A nanobody against a Mailhella response regulator

The target is a response regulator from Mailhella, possibly one domain of it: MEALVITPRPDFWDALRPAFAAHEASLRCVPTLEEGYALLRTSRFDLALLDLDVDTDALRKAAIGVLSINAMVNMASVCGMGEEKFHSAMEGLGLIMDLPRTPDEADIGRLLEALRVIMG

The starting nanobody, numbered sequentially along the chain like the target: QVQLVESGGGLVQAGASLRLSCAASGSYDSSSLLSLGWYRQAPGKQRELVAAILTIGDITNYADSVKGRFTISRDRAKNMVYLQMNSLKPEDTAVYYCNFIEFRGFGKYPSWGQGTQVTVSS

Here is the predicted structure of the unmutated complex.
């Protein structure tokens, strides 16, 4: 299982690599949407994590950008926006989960287990 | 279950045009449809994206190798998807597959047609 992480804080995600490895997953961090899109065109990822410190409109546009390249890639956000706001703001885009702004190892485990169920 | 049937393939000379059609039928929820498009597979190669329409906003995406030559479109009333293929090259020779991707629950579920052969002779 391979995850693409689009994030301005790669050191934070680097510290979570053991949590990903515990679920037999690896991650590749890139600092911008443009670099994330370039990798999605050339490599296969099971998950795109959108750790973008942006408002919901910009997050929707980012998710649409991912889907435009590969509609089969699963997505999650890292906004901590709450369940009601997440569903209303991101409906129809196929995001599987919204993580807290500072996800811990348990949050990563919950995400990756949900992804494995979805992938079958 | 959605059923997809492609048509319009054939043998043509380089520089010619073809129009592929994909008829969608059967029982499916059109509101769950996330993406619809065309893939192709040449002998000994992996299946690759040619063109797709993302249903939210009707956003189109094309492989670099076909930009400017191919145009994807849909007819919602007829449940049809089309691929207009102009200025065909021998490199476009492949089996072309229609593809729908549904989003249900939290999962994405692709459906494929049987494929239609396009052969471009030099």
């Amino acid at each position: 299982m391979e995850a693409l992480v689009i994030t301005p804080r790669p050191d934070f995600w680097d510290a979570l690599r053991p949590a990903f490895a515990a679920h037999e997953a690896s991650l590749r961090c890139v600092p911008t949407l443009e670099e994330g899109y370039a990798l999605l065109r050339t490599s296969r990822f099971d998950l795109a994590l959108l750790d973008l410190d942006v408002d919901t409109d910009a997050l929707r546009k980012a998710a649409i950008g991912v889907l435009s390249i590969n509609a089969m890639v699963n997505m999650a956000s890292v906004c901590g926006m709450g369940e009601e706001k997440f569903h209303s703001a991101m409906e129809g885009l196929g995001l599987i989960m919204d993580l807290p702004r500072t996800p811990d190892e348990a949050d990563i485990g919950r995400l990756l287990e949900a992804l494995r169920v979805i992938m079958g | 279950q959605v059923q997809l049937v492609e048509s319009g393939g054939g043998l043509v000379q380089a520089g010619a045009s073809l129009r592929l059609s994909c008829a969608a039928s059967g029982s499916y929820d059109s509101s769950s449809l996330l993406s619809l498009g065309w893939y192709r597979q040449a002998p000994g190669k992996q299946r690759e994206l040619v063109a797709a329409i993302l249903t939210i906003g009707d956003i189109t995406n094309y492989a670099d190798s076909v930009k400017g030559r191919f145009t994807i479109s849909r007819d919602r009333a007829k449940n049809m998807v089309y691929l207009q293929m102009n200025s065909l090259k021998p490199e476009d020779t492949a089996v072309y597959y229609c593809n729908f991707i549904e989003f249900r629950g939290f999962g994405k579920y692709p459906s494929w047609g049987q494929g239609t052969q396009v052969t471009v002779s030099s």

Every structure and binding outcome here is a computed prediction, not a measurement.

Round 1. We begin in the binder's CDR2 with histidine in place of Leu54, which rests against Leu67 on a target helix. In this mutant, predicted binding is greatly diminished. The model finds no reliable placement for the binder, so we have no new contacts to inspect. A polar ring is probably a poor substitute for a leucine meeting another leucine. The starting design remains the running best.

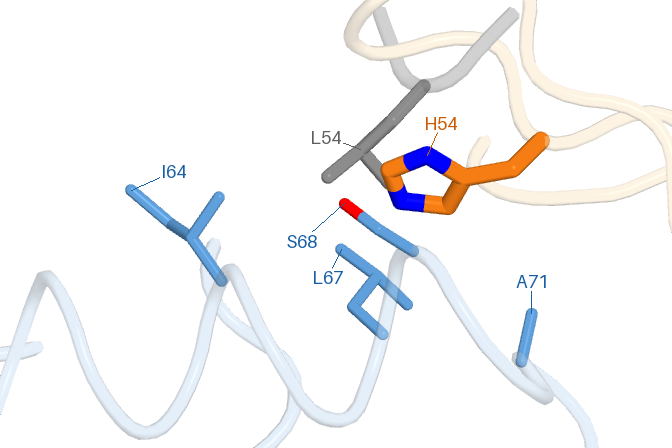
Histidine in place of binder Leu54, with the old side chain gray, the new one orange and target Ile64, Leu67, Ser68 and Ala71 blue. Only one of the repeated predictions is pictured each time, with dashes for its possible hydrogen bonds; some don't hold up in repeat predictions, and the text doesn't count them.

Round 2. Now two swaps together: glutamine in place of Leu34 in CDR1, and phenylalanine in place of Pro110 in CDR3. The leucine touches target Leu67 and Ala71, and the proline touches target Met72. Once both are introduced, the nanobody becomes a weaker binder in the prediction. Again the complex is too uncertain to read. Glutamine may be too polar for that patch, or phenylalanine too bulky, but we cannot separate them. We keep neither.

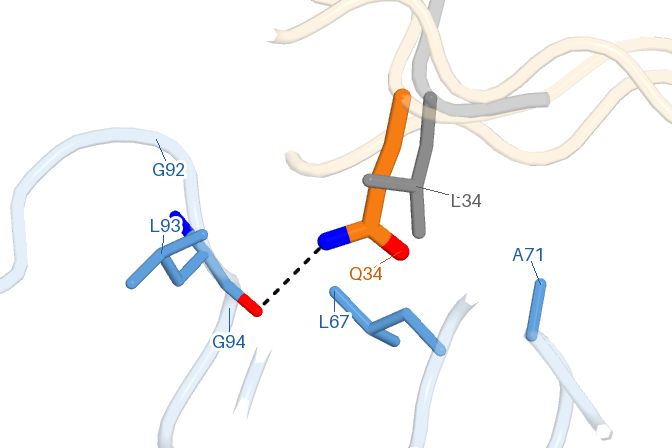
Glutamine in place of binder Leu34, near target Leu67, Ala71, Gly92, Leu93 and Gly94.

Round 3. Next comes threonine in place of Pro110, the proline lying against target Met72. I'd call this swap neutral for predicted binding. Threonine only grazes Met72, and binder Lys108 and Phe106 give up some packing, but framework residues Tyr39 and Trp112 move against the methionine. Those gains may offset the losses, so the proline seems dispensable. The running best is unchanged.

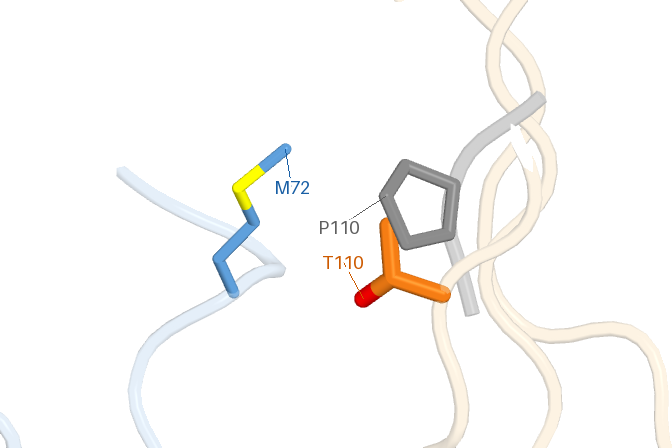
Threonine in place of binder Pro110, beside target Met72.

Round 4. We try glutamine in place of Asn61 in CDR2. The asparagine sits against target Ser68 and hydrogen-bonds to its backbone. Here's what the swap does: it lowers predicted affinity. No dependable arrangement of the complex emerges. Glutamine offers the same amide on a longer arm, so I suspect this spot needs the shorter reach. Asn61 stays.

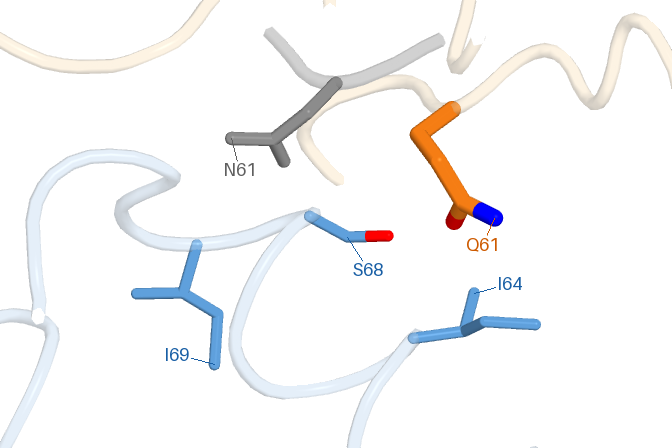
Glutamine in place of binder Asn61, near target Ile64, Ser68 and Ile69.

Round 5. In CDR3 we put arginine in place of Lys108. The lysine hydrogen-bonds to the backbone of target Ala71 and Val73 and leans on Ala71 and Met72. This swap is predicted to be favorable for binding. Arginine keeps both backbone bonds and the Met72 contact, and adds bonds to the Gly94 backbone and to Asn74, on a target strand. Its flat guanidinium group can donate hydrogen bonds in several directions, which likely suits this cluster of acceptors. The running best now carries Arg108.

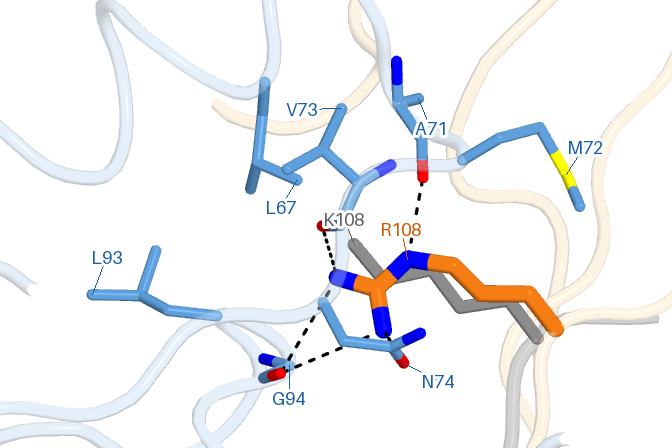
Arginine in place of binder Lys108, among target Leu67, Ala71, Met72, Val73, Asn74, Leu93 and Gly94.

Round 6. Here we combine arginine in place of Leu54 with leucine in place of Phe103 in CDR3. Leu54 touches target Ile64 and Leu67, while Phe103 lies on target Gly94. With this pair, the modelled association seems to deteriorate. Arg54 bonds to the Leu67 backbone and touches Ser68, and Leu103 meets Gly92 and Gly94. Binder Arg108 trades its Asn74 bond for one to the Leu93 backbone. Lost hydrophobic packing at position 54 is a plausible cost, though either swap could be responsible. Both are dropped.

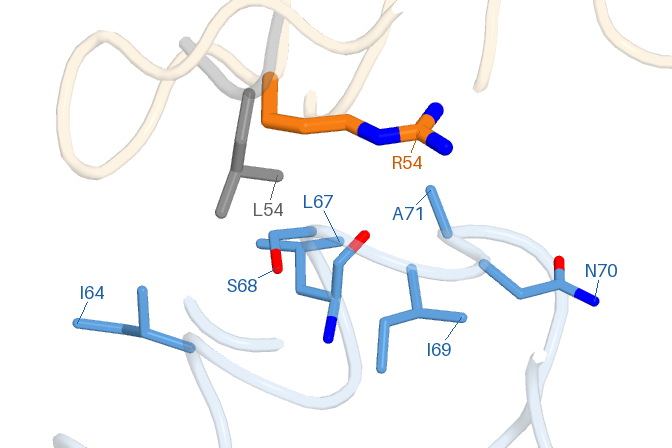
Arginine in place of binder Leu54, near target Ile64, Leu67, Ser68, Ile69, Asn70 and Ala71.

Round 7. We turn to CDR1, with asparagine in place of Ser35, which only just reaches target Ala71. In this mutant, predicted binding is enhanced. Asparagine settles properly against Ala71, and the slightly larger side chain probably fills a gap that serine leaves open. Asn35 joins Arg108 in the running best.

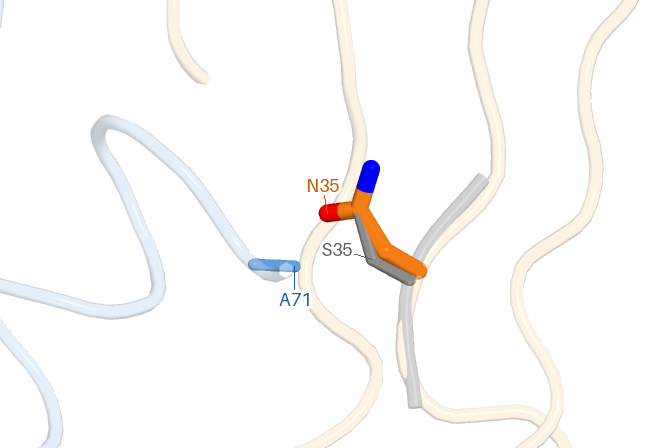
Asparagine in place of binder Ser35, beside target Ala71.

Round 8. Now we have lysine in place of Arg108, which currently touches target Met72 and bonds to Asn74 and the backbone of Ala71 and Val73. Once lysine is back, the design is predicted to be a weaker binder. The backbone bonds survive and packing on Ala71 returns, but the Asn74 bond goes. That mirrors round 5 and suggests that positive charge alone is not what this site rewards. We keep the arginine.

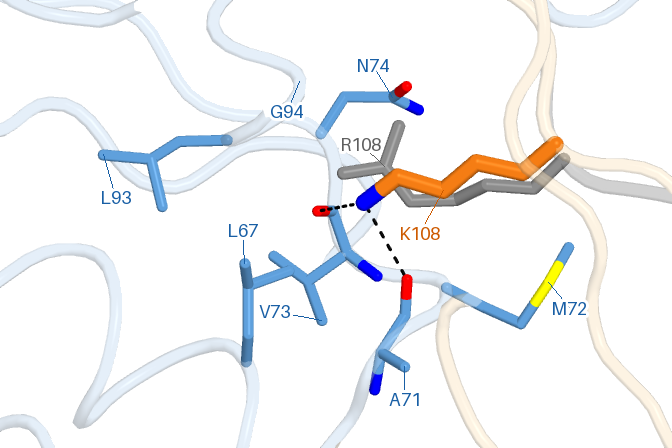
Lysine in place of binder Arg108, among target Leu67, Ala71, Met72, Val73, Asn74, Leu93 and Gly94.

Round 9. Also in CDR3, we try aspartate in place of Phe106, whose ring lies on target Leu95, Ile96 and Ile118. I'd call this one a loser for predicted binding. Aspartate retains only the Ile118 contact. A short, charged side chain covers little of this greasy surface and is costly to strip of water, which probably explains the decline. Phe106 stays.

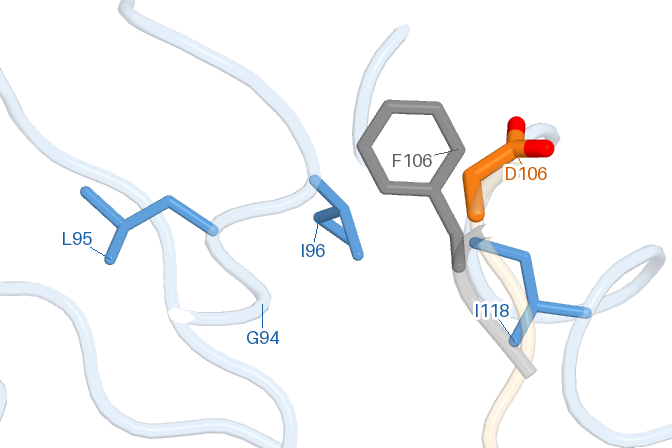
Aspartate in place of binder Phe106, near target Gly94, Leu95, Ile96 and Ile118.

Round 10. Consider tyrosine in place of Arg108, the residue that bonds to target Ala71, Val73 and Asn74. Here's what that does to the binder: it sharply lowers predicted affinity. The model cannot settle on a bound position, so any reason is tentative. The long, rigid phenol may not fit where it could make those hydrogen bonds. The running best keeps Arg108.

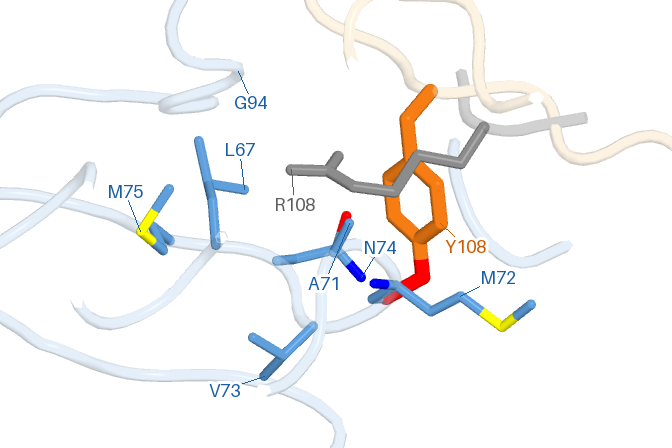
Tyrosine in place of binder Arg108, among target Leu67, Ala71, Met72, Val73, Asn74, Met75 and Gly94.

Round 11. Back in CDR2, we put phenylalanine in place of Leu54, which now contacts target Leu67 and Ser68. The swap is computed to be unfavorable for binding. Phenylalanine touches the same two residues, but binder Leu34 loses contact with target Ala71, so the larger ring may nudge its neighbors out of position. Taken with histidine and arginine, this suggests that leucine's shape matters as well as its hydrophobicity. We leave it as it is.

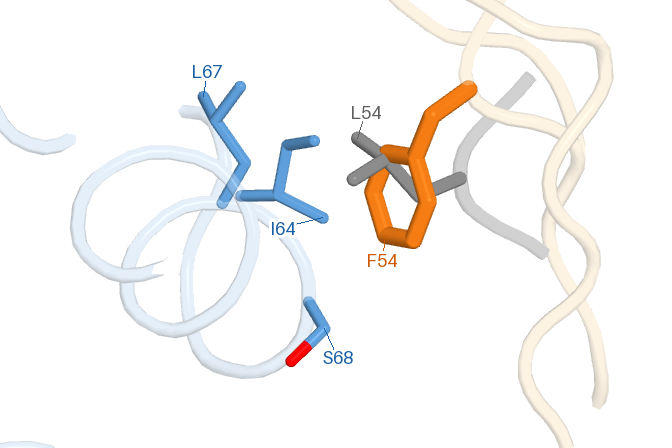
Phenylalanine in place of binder Leu54, near target Ile64, Leu67 and Ser68.

Round 12. This time it is methionine in place of Arg108, with its packing on target Met72 and its bonds to Ala71, Val73 and Asn74. With methionine, the predicted association seems to weaken. The new side chain lies against target Leu67, and its own backbone bonds to Asn74, but the bonds to Ala71 and Val73 disappear. Methionine has no side-chain donor, and some extra packing by binder Phe103 and Trp112 apparently cannot make up for that. Arg108 is retained.

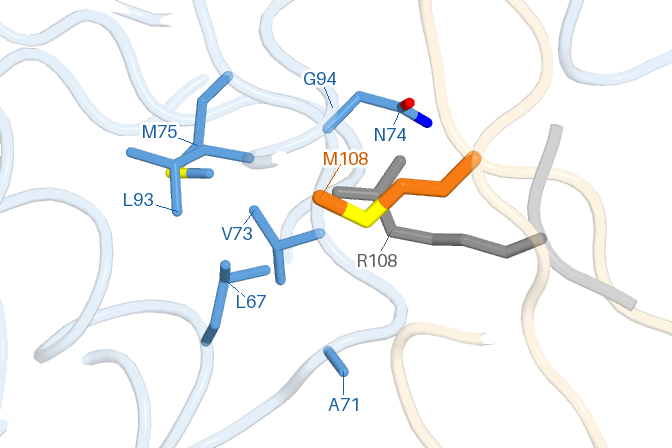
Methionine in place of binder Arg108, among target Leu67, Ala71, Val73, Asn74, Met75, Leu93 and Gly94.

Round 13. We put histidine in place of Arg108, again starting from those bonds to target Ala71, Val73 and Asn74. In this mutant, the model has target binding enhanced. Histidine bonds to the backbone of Ala71, Val73 and Leu93, reaches Asn74 through its own backbone, and nestles against Asn74 and Gly94. Binder Gly107 gains a backbone-to-backbone bond with target Gly94, and binder Asn61 bonds to the backbone of target Ile69. A compact ring that can hydrogen-bond seems to let CDR3 sit closer, which tyrosine may be too large to allow. His108 enters the running best.

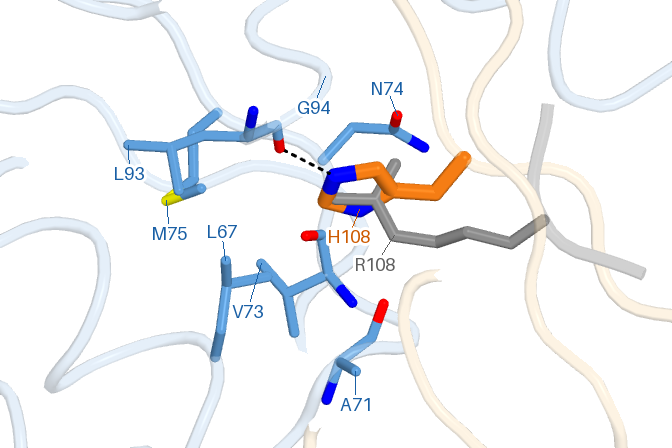
Histidine in place of binder Arg108, among target Leu67, Ala71, Val73, Asn74, Met75, Leu93 and Gly94.

Round 14. Now leucine in place of Phe103 comes on its own, where the ring lies across target Gly92 and Gly94. Once it is introduced, the design becomes a weaker binder by the model's estimate. Leucine touches both glycines, but the new bonds from binder Asn61 and Gly107 vanish, along with the packing of His108 on Gly94. Glycines leave their backbone exposed, and a flat ring probably lies on it better and steadies the loop. This swap may have contributed in round 6 too. We keep Phe103.

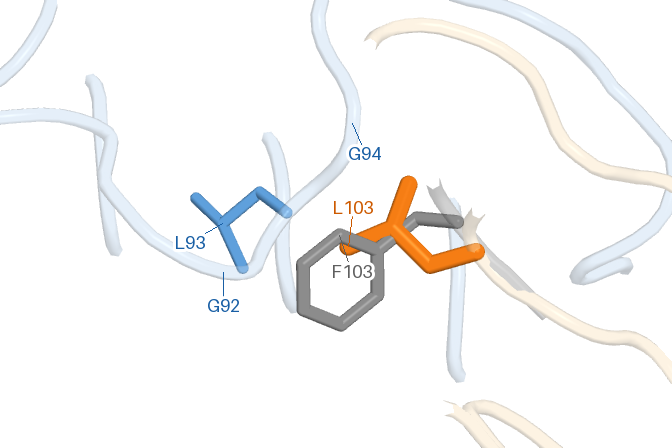
Leucine in place of binder Phe103, near target Gly92, Leu93 and Gly94.

Round 15. We pair tyrosine in place of Leu34 with asparagine in place of Gly107. The leucine touches target Leu67, and the glycine makes that backbone bond to target Gly94. I'd call the pair a winner for predicted binding. Tyr34 has no lasting contact with the target, while Asn107 trades the backbone bond for packing on target Ile118. Binder Phe103 shifts onto Leu67 and Ala71, framework Gln46 bonds to target Arg44, and His108 lets go of Ala71 and Val73. The interface seems to rearrange, and we cannot credit either swap alone. Both go into the running best.

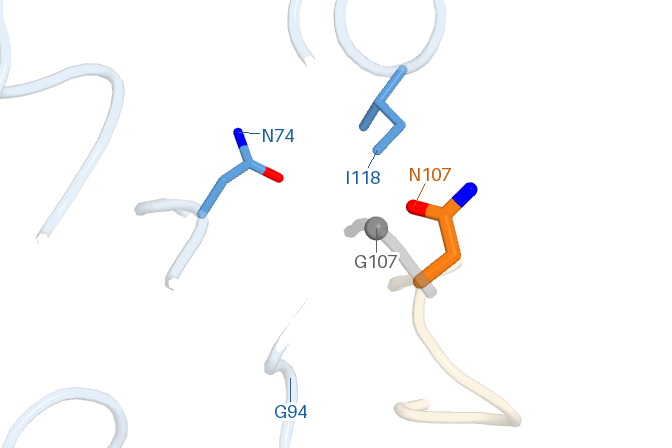
Asparagine in place of binder Gly107, near target Asn74, Gly94 and Ile118.

Round 16. In CDR1 we try alanine in place of Leu33, which rests on Leu93 in a target loop. Here's what this swap does: it lowers predicted affinity by a large margin. Alanine merely brushes target Gly92. Binder Phe103 also loses target Ala71 and Gly94, and binder Phe106 loses target Ile96. The leucine therefore seems both to grip the target and to brace CDR3. Leu33 stays.

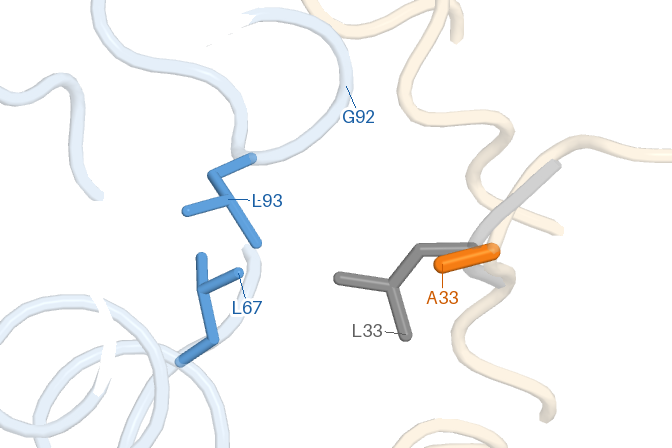
Alanine in place of binder Leu33, near target Leu67, Gly92 and Leu93.

The best design overall is the one from round 15, carrying Tyr34, Asn35, Asn107 and His108. It is predicted to bind far better than the start, and the model is confident of its interface.

Its sequence is: QVQLVESGGGLVQAGASLRLSCAASGSYDSSSLYNLGWYRQAPGKQRELVAAILTIGDITNYADSVKGRFTISRDRAKNMVYLQMNSLKPEDTAVYYCNFIEFRGFNHYPSWGQGTQVTVSS

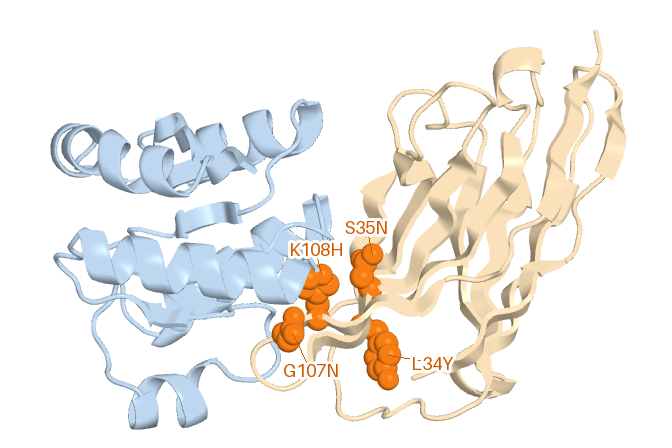
The final complex, with the target pale blue, the binder pale orange and side chains that differ from the start as orange spheres.

So what does this target want? The predictions favor hydrophobic side chains of the appropriate shape at four binder positions. Leu33 meets target Leu93, and Leu54 meets target Leu67 and Ser68. Phe103 spans target Leu67, Ala71 and Gly94, while Phe106 ends up against target Phe86, His87, Glu91 and Ile96. Binder Ile101, Tyr39 and Trp112 also cover target Met72, though no round tests them.

Among these, the predictions favor compact polar residues: Asn35 against target Ala71, Asn61 bonding to the backbone of target Ile69, and His108 bonding to target Asn74. Position 108 seems to need a side chain that hydrogen-bonds and fits closely, with histidine ahead of arginine and arginine ahead of lysine. Tyr34 and Asn107 are supported only as a pair, and position 110 tolerates threonine.

On the binder, the predictions argue against trimming Leu33, lengthening Asn61, giving up the ring at 103 or putting aspartate at 106. They also disfavor a polar or bulkier residue at 54, and methionine or tyrosine at 108.